The target is the 4Fe-4S-binding domain of the Fe-S cluster biogenesis protein NfuA from Spirochaetota.

Target sequence: MSEEINFDELSIVQKLRLIEDKLNQEVRPMLVLDGGDMEIVDLKEDEDGTLLLFIQYLGACNGCPSASTGTLMAIQQYLNVKISDRIEVIPVQ

Starting nanobody, numbered sequentially along the chain: QVQLQESGGGLVQPGGSLRLSCAASGTDVSIRPMGWYRQAPGKERELVASIRSNGITHYAESVEGRFTISRDNVKNTLYLQMNSLKPEDTAMYYCRDRATDSWGQGTQVTVSS

Modelled complex:
Amino acid sequence: MSEEINFDELSIVQKLRLIEDKLNQEVRPMLVLDGGDMEIVDLKEDEDGTLLLFIQYLGACNGCPSASTGTLMAIQQYLNVKISDRIEVIPVQ
Amino acid sequence: QVQLQESGGGLVQPGGSLRLSCAASGTDVSIRPMGWYRQAPGKERELVASIRSNGITHYAESVEGRFTISRDNVKNTLYLQMNSLKPEDTAMYYCRDRATDSWGQGTQVTVSS
């Protein structure tokens, strides 16, 4: 067992902080380069252990479903690889 | 707007089978986290089976091995195949789009001799 703290053992607030840090470091800069941005709206844990991460796209990405789908998949894959495969990214309208 | 419509419930004898359907509009069942829930009289609603956007499924311990969640991309429909039904499975069954927290009206399953 490593001395690293397991993400799954973190509180919901600690999970949110870690996710936010990763988004700020790696995701938001790429969105800003494309004329957009995003913000976290909420994080909820569902009954099967799935983490529902609600986000709002800003700027050029807001309200653009096809661009949002491709971007959504990239963000979700990044977070699934870097943090947890239990994260489902959900854009709010 | 997400709309979900369940069907396929009914009265069945113990050991029997039913397939529930959830026809969806306003959402894409093939890429959304979806789930089946049930609520028996006097009990809280509980998760029965779920499917993540990537296809990974989860089942309540009480139904594992007997129930199978699946989806049909062409019909935009979520399914719950229920085999080896027991009286304890008697409940109103609901379909949920977990991304929008949208629920169907429910379909009654009654397992009785």

All structures and mutation effects here come from a prediction model, and none has been measured.

## Step 1: S30N, H58K and A99S

Together, S30N in CDR1, H58K in CDR2 and A99S in CDR3 are predicted to boost binding greatly, and the triple mutant becomes the incumbent. Binder H58 rests against target D48, whereas the flexible K58 hydrogen bonds to that residue's backbone and brings a positive charge to an acidic loop. Position 30 has no stable contact either way, and position 99 keeps touching target I90.

The binder's R52 also rearranges, trading a hydrogen bond to target T50 for one to the I87 backbone and a salt bridge with E88. These new polar contacts may explain the gain, but this step cannot assign it to any one mutation.

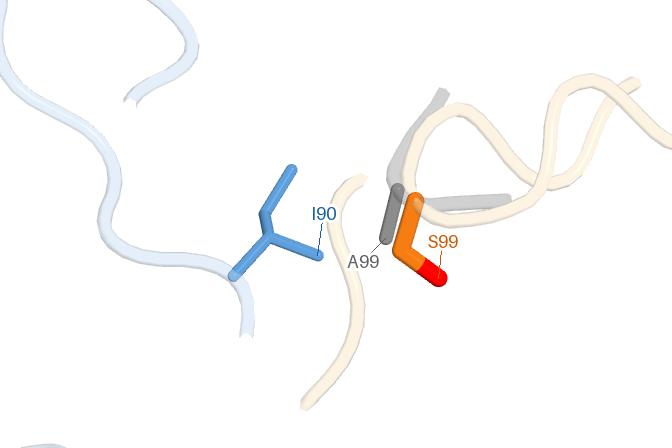
A99S beside target I90, with the old side chain in gray, the new one in orange and target residues in blue. In every panel, a dashed line is a polar contact in that particular model; the text follows the consensus of the predictions, so the two can differ.

## Step 2: P33N

P33N, in CDR1, scores far below the incumbent. Binder P33 lies against E88 on a target strand, and with asparagine there the model cannot place the nanobody reliably. Proline offers a compact nonpolar surface and restricts the backbone, so the mutation may cost both fit and loop shape.

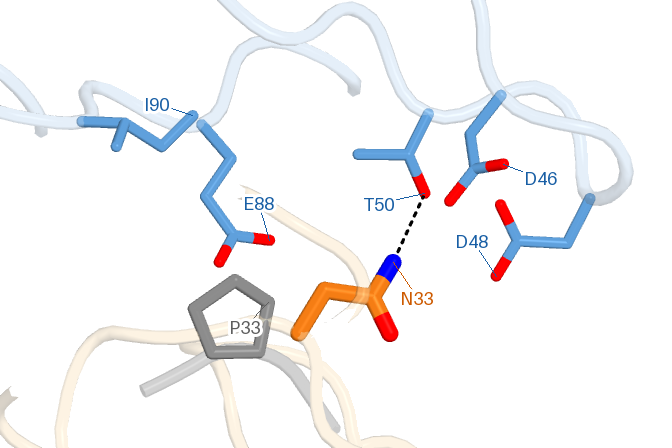
P33N with target D46, D48, T50, E88 and I90.

## Step 3: R96K

With R96K in CDR3, the modelled interaction gets weaker. Binder R96 forms a salt bridge with target D46, while lysine finds no lasting partner. The charge is unchanged, which suggests that the bridge depends on arginine's longer reach and broad guanidinium group.

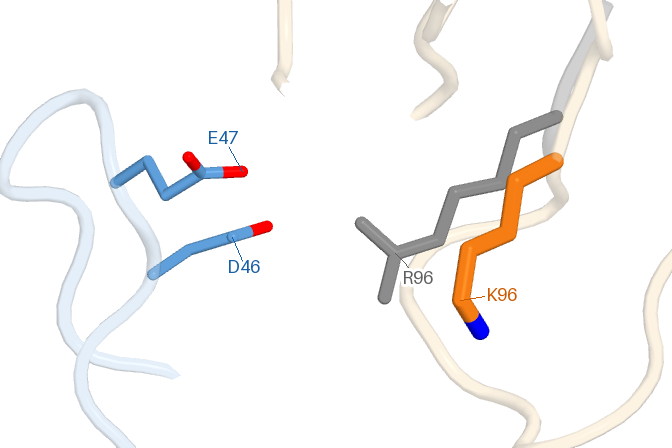
R96K with target D46 and E47.

## Step 4: S53R

The CDR2 mutation S53R is predicted to be very damaging. Binder S53 hydrogen bonds to target Q76, on a helix, and to E88, with a further backbone hydrogen bond to E88. Arginine keeps the Q76 and backbone bonds, forms a salt bridge with E88, bonds to the V89 backbone and leans on L72 and M73.

The contacts alone do not explain the loss. Possibly a long, charged side chain fits poorly between helix and strand, where serine's small hydroxyl already finds partners.

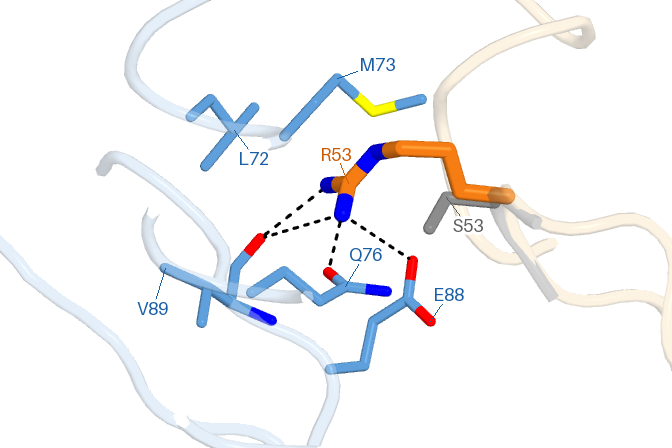
S53R with target L72, M73, Q76, E88 and V89.

## Step 5: R32E, R52I and R96K

Combining R32E in CDR1, R52I in CDR2 and R96K in CDR3 is predicted to diminish binding sharply. Isoleucine at binder position 52 touches target T50, R86 and E88, but cannot reproduce arginine's E88 salt bridge or its hydrogen bonds to the D85 and I87 backbones. E32 loses a glancing contact with target P91, and K96 again misses D46. New contacts from binder N54 and I56 to target D85 do not appear to compensate.

The drop exceeds that for R96K alone. The lost bonds at position 52 are a plausible reason, though R32E adds negative charge near an acidic surface and may share the blame.

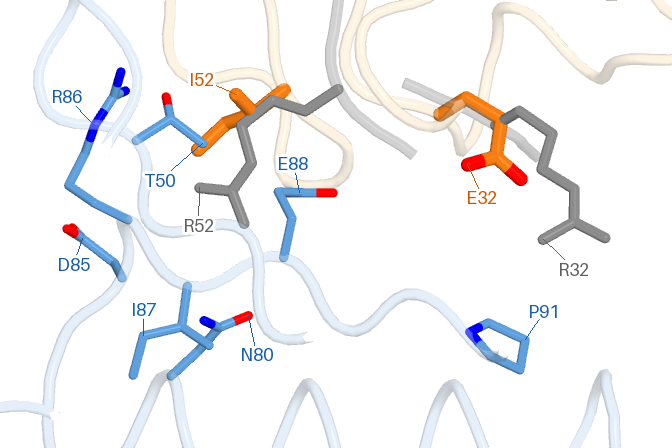
R52I and R32E with target T50, N80, D85, R86, I87, E88 and P91.

## Step 6: S53Y

Putting tyrosine at this CDR2 position makes the modelled interaction much weaker. Binder Y53 keeps the backbone bond to target E88 and reaches a new hydrogen bond with N80, but only presses against Q76 and E88 where serine's hydroxyl bonds to them. As with arginine, extra bulk seems a poor exchange for those short polar links.

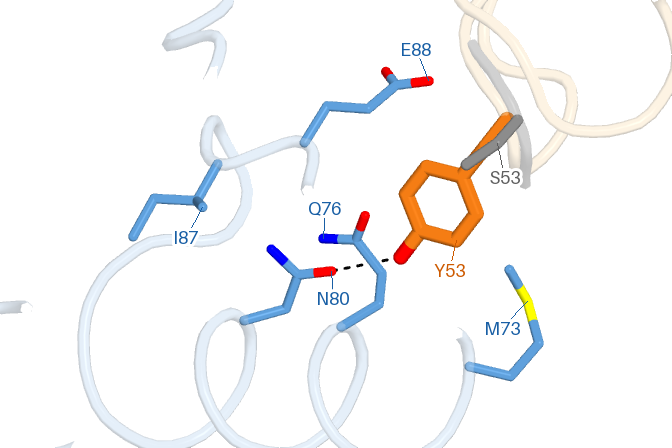
S53Y with target M73, Q76, N80, I87 and E88.

## Step 7: S53T

S53T, also in CDR2, is predicted to be very harmful. Binder T53 retains both kinds of hydrogen bond to target E88 but loses the one to Q76. Threonine adds only a methyl group, so the site appears tight enough that a branch keeps the hydroxyl from serving both partners.

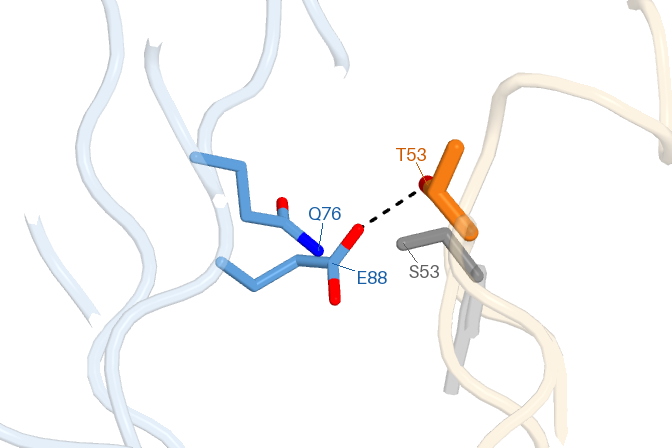
S53T with target Q76 and E88.

## Step 8: I31S

In CDR1, I31S is predicted to be tolerated, scoring about level with the incumbent, which stays in place. Binder I31 touches T69 on a target helix, and the shorter serine lets go of it. That nonpolar contact seems to contribute little.

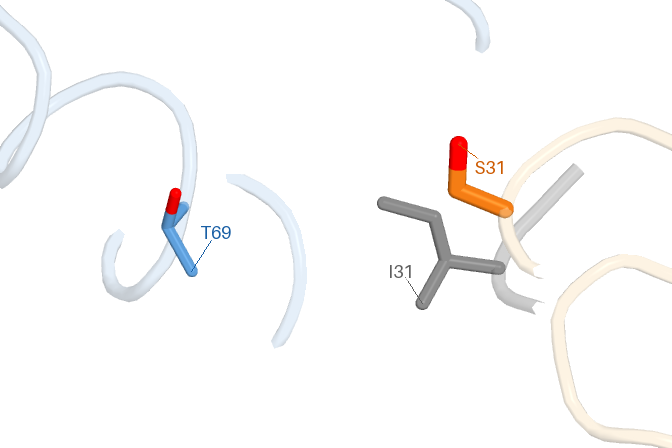
I31S with target T69.

## Step 9: S99A

Reverting this CDR3 residue with S99A is predicted to be harmless, with no real gain, so the incumbent keeps S99. Both small side chains sit against target I90, and the hydroxyl appears dispensable. This suggests that the gain in step 1 comes mainly from S30N, H58K or both.

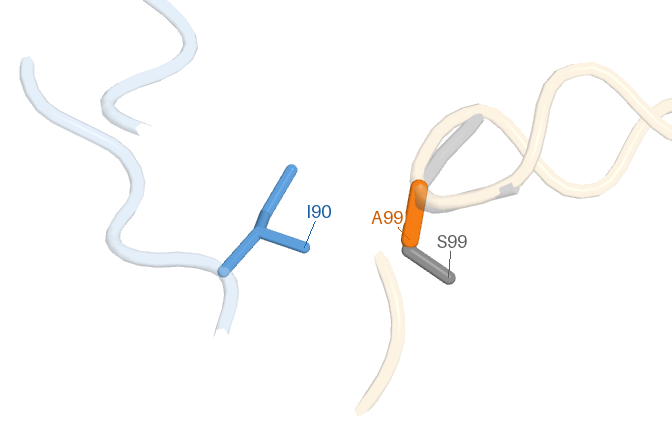
S99A with target I90.

## Step 10: R98Q

R98Q, in CDR3, scores below the incumbent. Binder R98 forms salt bridges with target D46 and D48 and hydrogen bonds to T50. Neutral glutamine still hydrogen bonds to both aspartates, but gives up the charge pairing and the T50 bond.

Elsewhere, binder R52 loses its bonds to target I87 and E88, and K58 its bond to the D48 backbone. R98 may therefore help hold the whole nanobody in position.

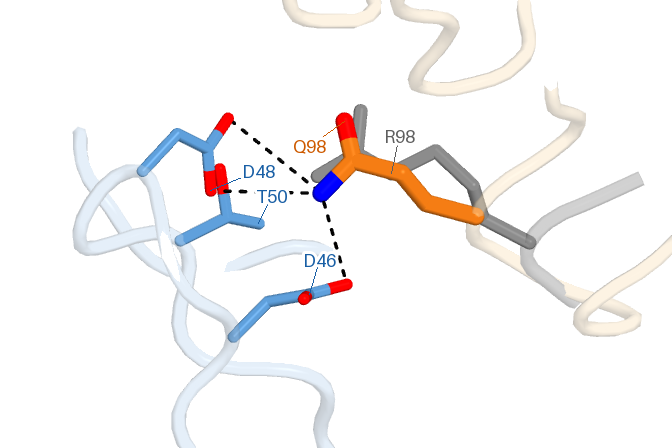
R98Q with target D46, D48 and T50.

## Step 11: R52N

The modelled interaction gets far weaker with R52N in CDR2. Binder R52 lies along target T50 and R86 while bonding to E88 and the D85 and I87 backbones. With asparagine, no dependable binding arrangement emerges. A short, neutral amide probably cannot span these partners, which fits the bonds lost with isoleucine in step 5.

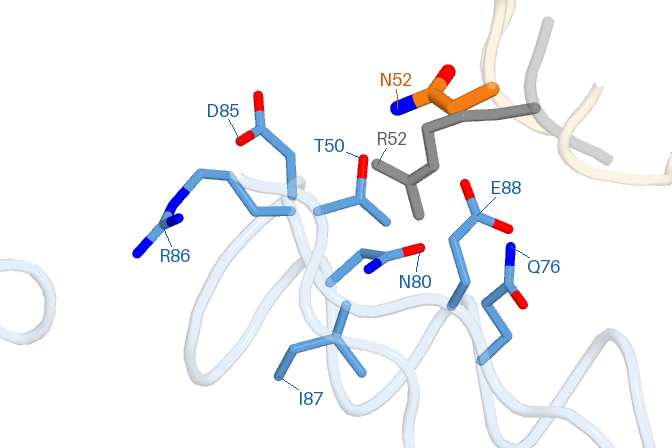
R52N with target T50, Q76, N80, D85, R86, I87 and E88.

## Step 12: R98Y

R98Y in CDR3 is predicted to be severely damaging. The model no longer settles on a placement, so there are no new contacts to trust. Tyrosine, like glutamine, lacks the charge that binder R98 offers target D46 and D48. Its rigid ring may also be harder to fit between them, which could explain the larger loss.

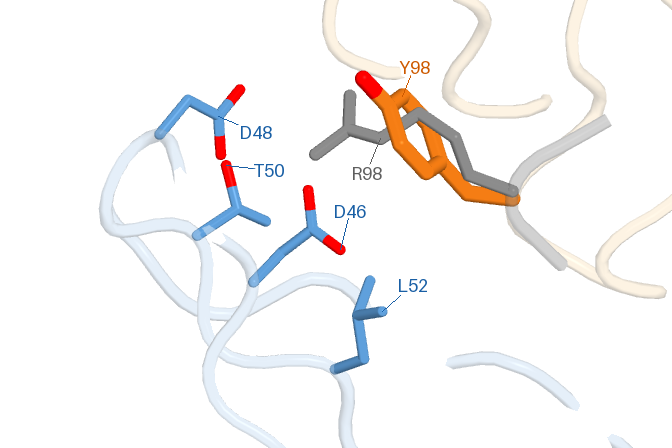
R98Y with target D46, D48, T50 and L52.

## Step 13: R32V, S53K and R96K

The combination of R32V in CDR1, S53K in CDR2 and R96K in CDR3 is predicted to be harmful. Binder K53 behaves much like the arginine of step 4, reaching target L72, M73 and the V89 backbone, bonding to Q76 and pairing with E88. V32 loses the faint contact with target P91. K96 gives up the D46 bridge and only grazes E47, which now hydrogen bonds to the binder's framework Y37.

The loss is milder than with S53R, for reasons the contacts leave unclear. Since R96K alone is also unfavorable, the separate effects of S53K and R32V remain unknown.

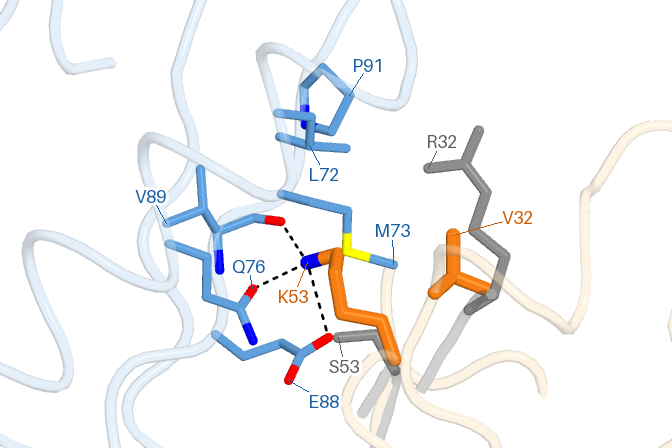
S53K and R32V with target L72, M73, Q76, E88, V89 and P91.

## Step 14: S99V

S99V in CDR3 scores far below the incumbent. Binder V99 touches target I90 just as serine and alanine do, so the contacts show no cause. Valine might seem a natural partner for isoleucine, but its branched side chain may crowd the site or alter the loop.

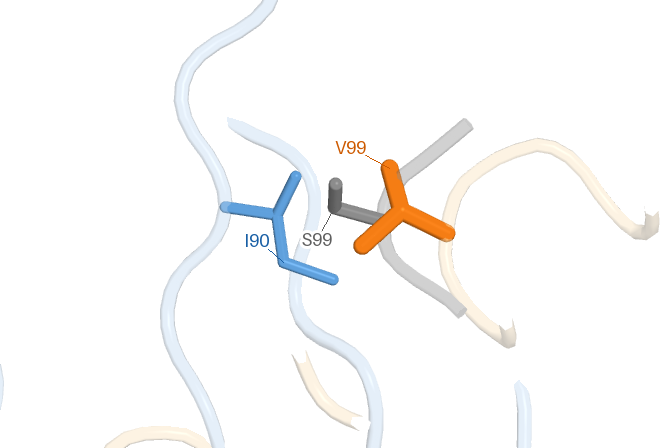
S99V with target I90.

## Step 15: P33R

Arginine in place of the CDR1 proline is predicted to diminish binding heavily. Although binder P33 sits against the acidic target E88, P33R leaves the complex without a credible geometry. Asparagine has the same effect, so proline's shape or rigidity probably matters more here than a chance at charge pairing.

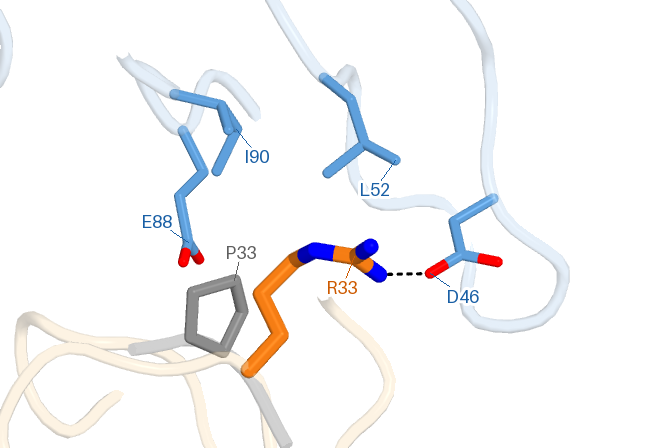
P33R with target D46, L52, E88 and I90.

## Step 16: S50Y

With S50Y in CDR2, the modelled interaction becomes much weaker. Binder S50 nestles against target D48 and hydrogen bonds to it, while the tyrosine variant cannot be positioned with any certainty. Tyrosine carries its hydroxyl much farther from the backbone, and its ring probably takes up space that the target loop needs.

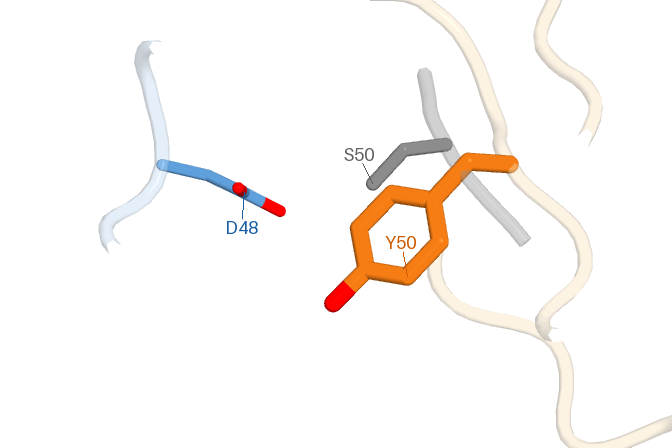
S50Y with target D48.

## Step 17: D28I

D28I, in CDR1, is predicted to be advantageous, and this variant becomes the incumbent. Neither residue makes a persistent contact with the target, so the interface offers no direct explanation. Removing a negative charge may suit this acidic target, or the mutation may influence the shape of CDR1.

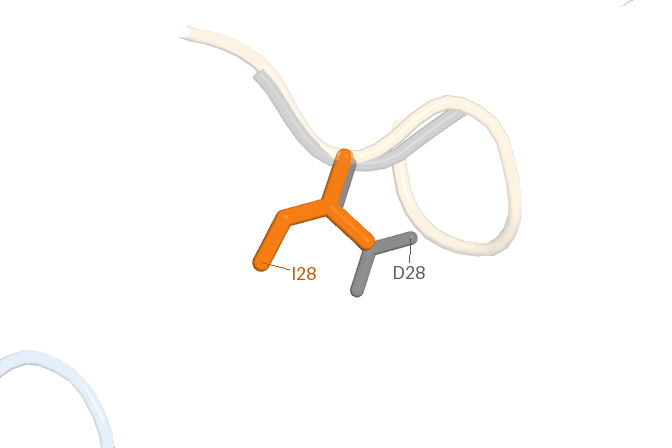
D28I, with no target residue close enough to be drawn.

## The resulting design and what the target favors

The best design carries D28I, S30N, H58K and A99S. It scores far above the starting nanobody, and its predicted interface is moderately confident.

Final sequence: QVQLQESGGGLVQPGGSLRLSCAASGTIVNIRPMGWYRQAPGKERELVASIRSNGITKYAESVEGRFTISRDNVKNTLYLQMNSLKPEDTAMYYCRDRSTDSWGQGTQVTVSS

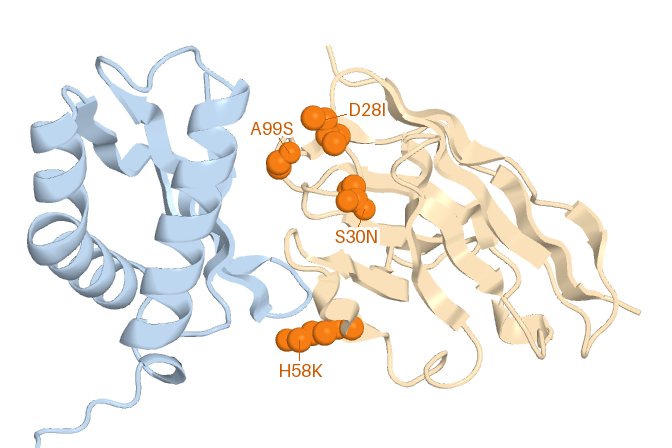
The final complex, with the target in pale blue, the binder in pale orange and side chains that differ from the start as orange spheres.

The predictions favor arginines facing two acidic areas of the target. Binder R96 pairs with target D46, and R98 with both D46 and D48, while R52 links E88 to the D85 and I87 backbones. Binder K58 and framework L47 add contacts to the target's E47–D48 loop, though their individual value is untested.

Around these anchors, the model prefers compact residues on the binder: serine at 50 for target D48, serine at 53 for Q76 and E88, proline at 33 against E88, and serine or alanine at 99 against I90. Position 31 tolerates serine, and isoleucine is favored over aspartate at 28 without a steady contact.

The changes to avoid, by these predictions, are replacing the three arginines (even with lysine at 96), removing P33, and adding bulk or branching at 50, 53 or 99, even where a larger residue makes more contacts.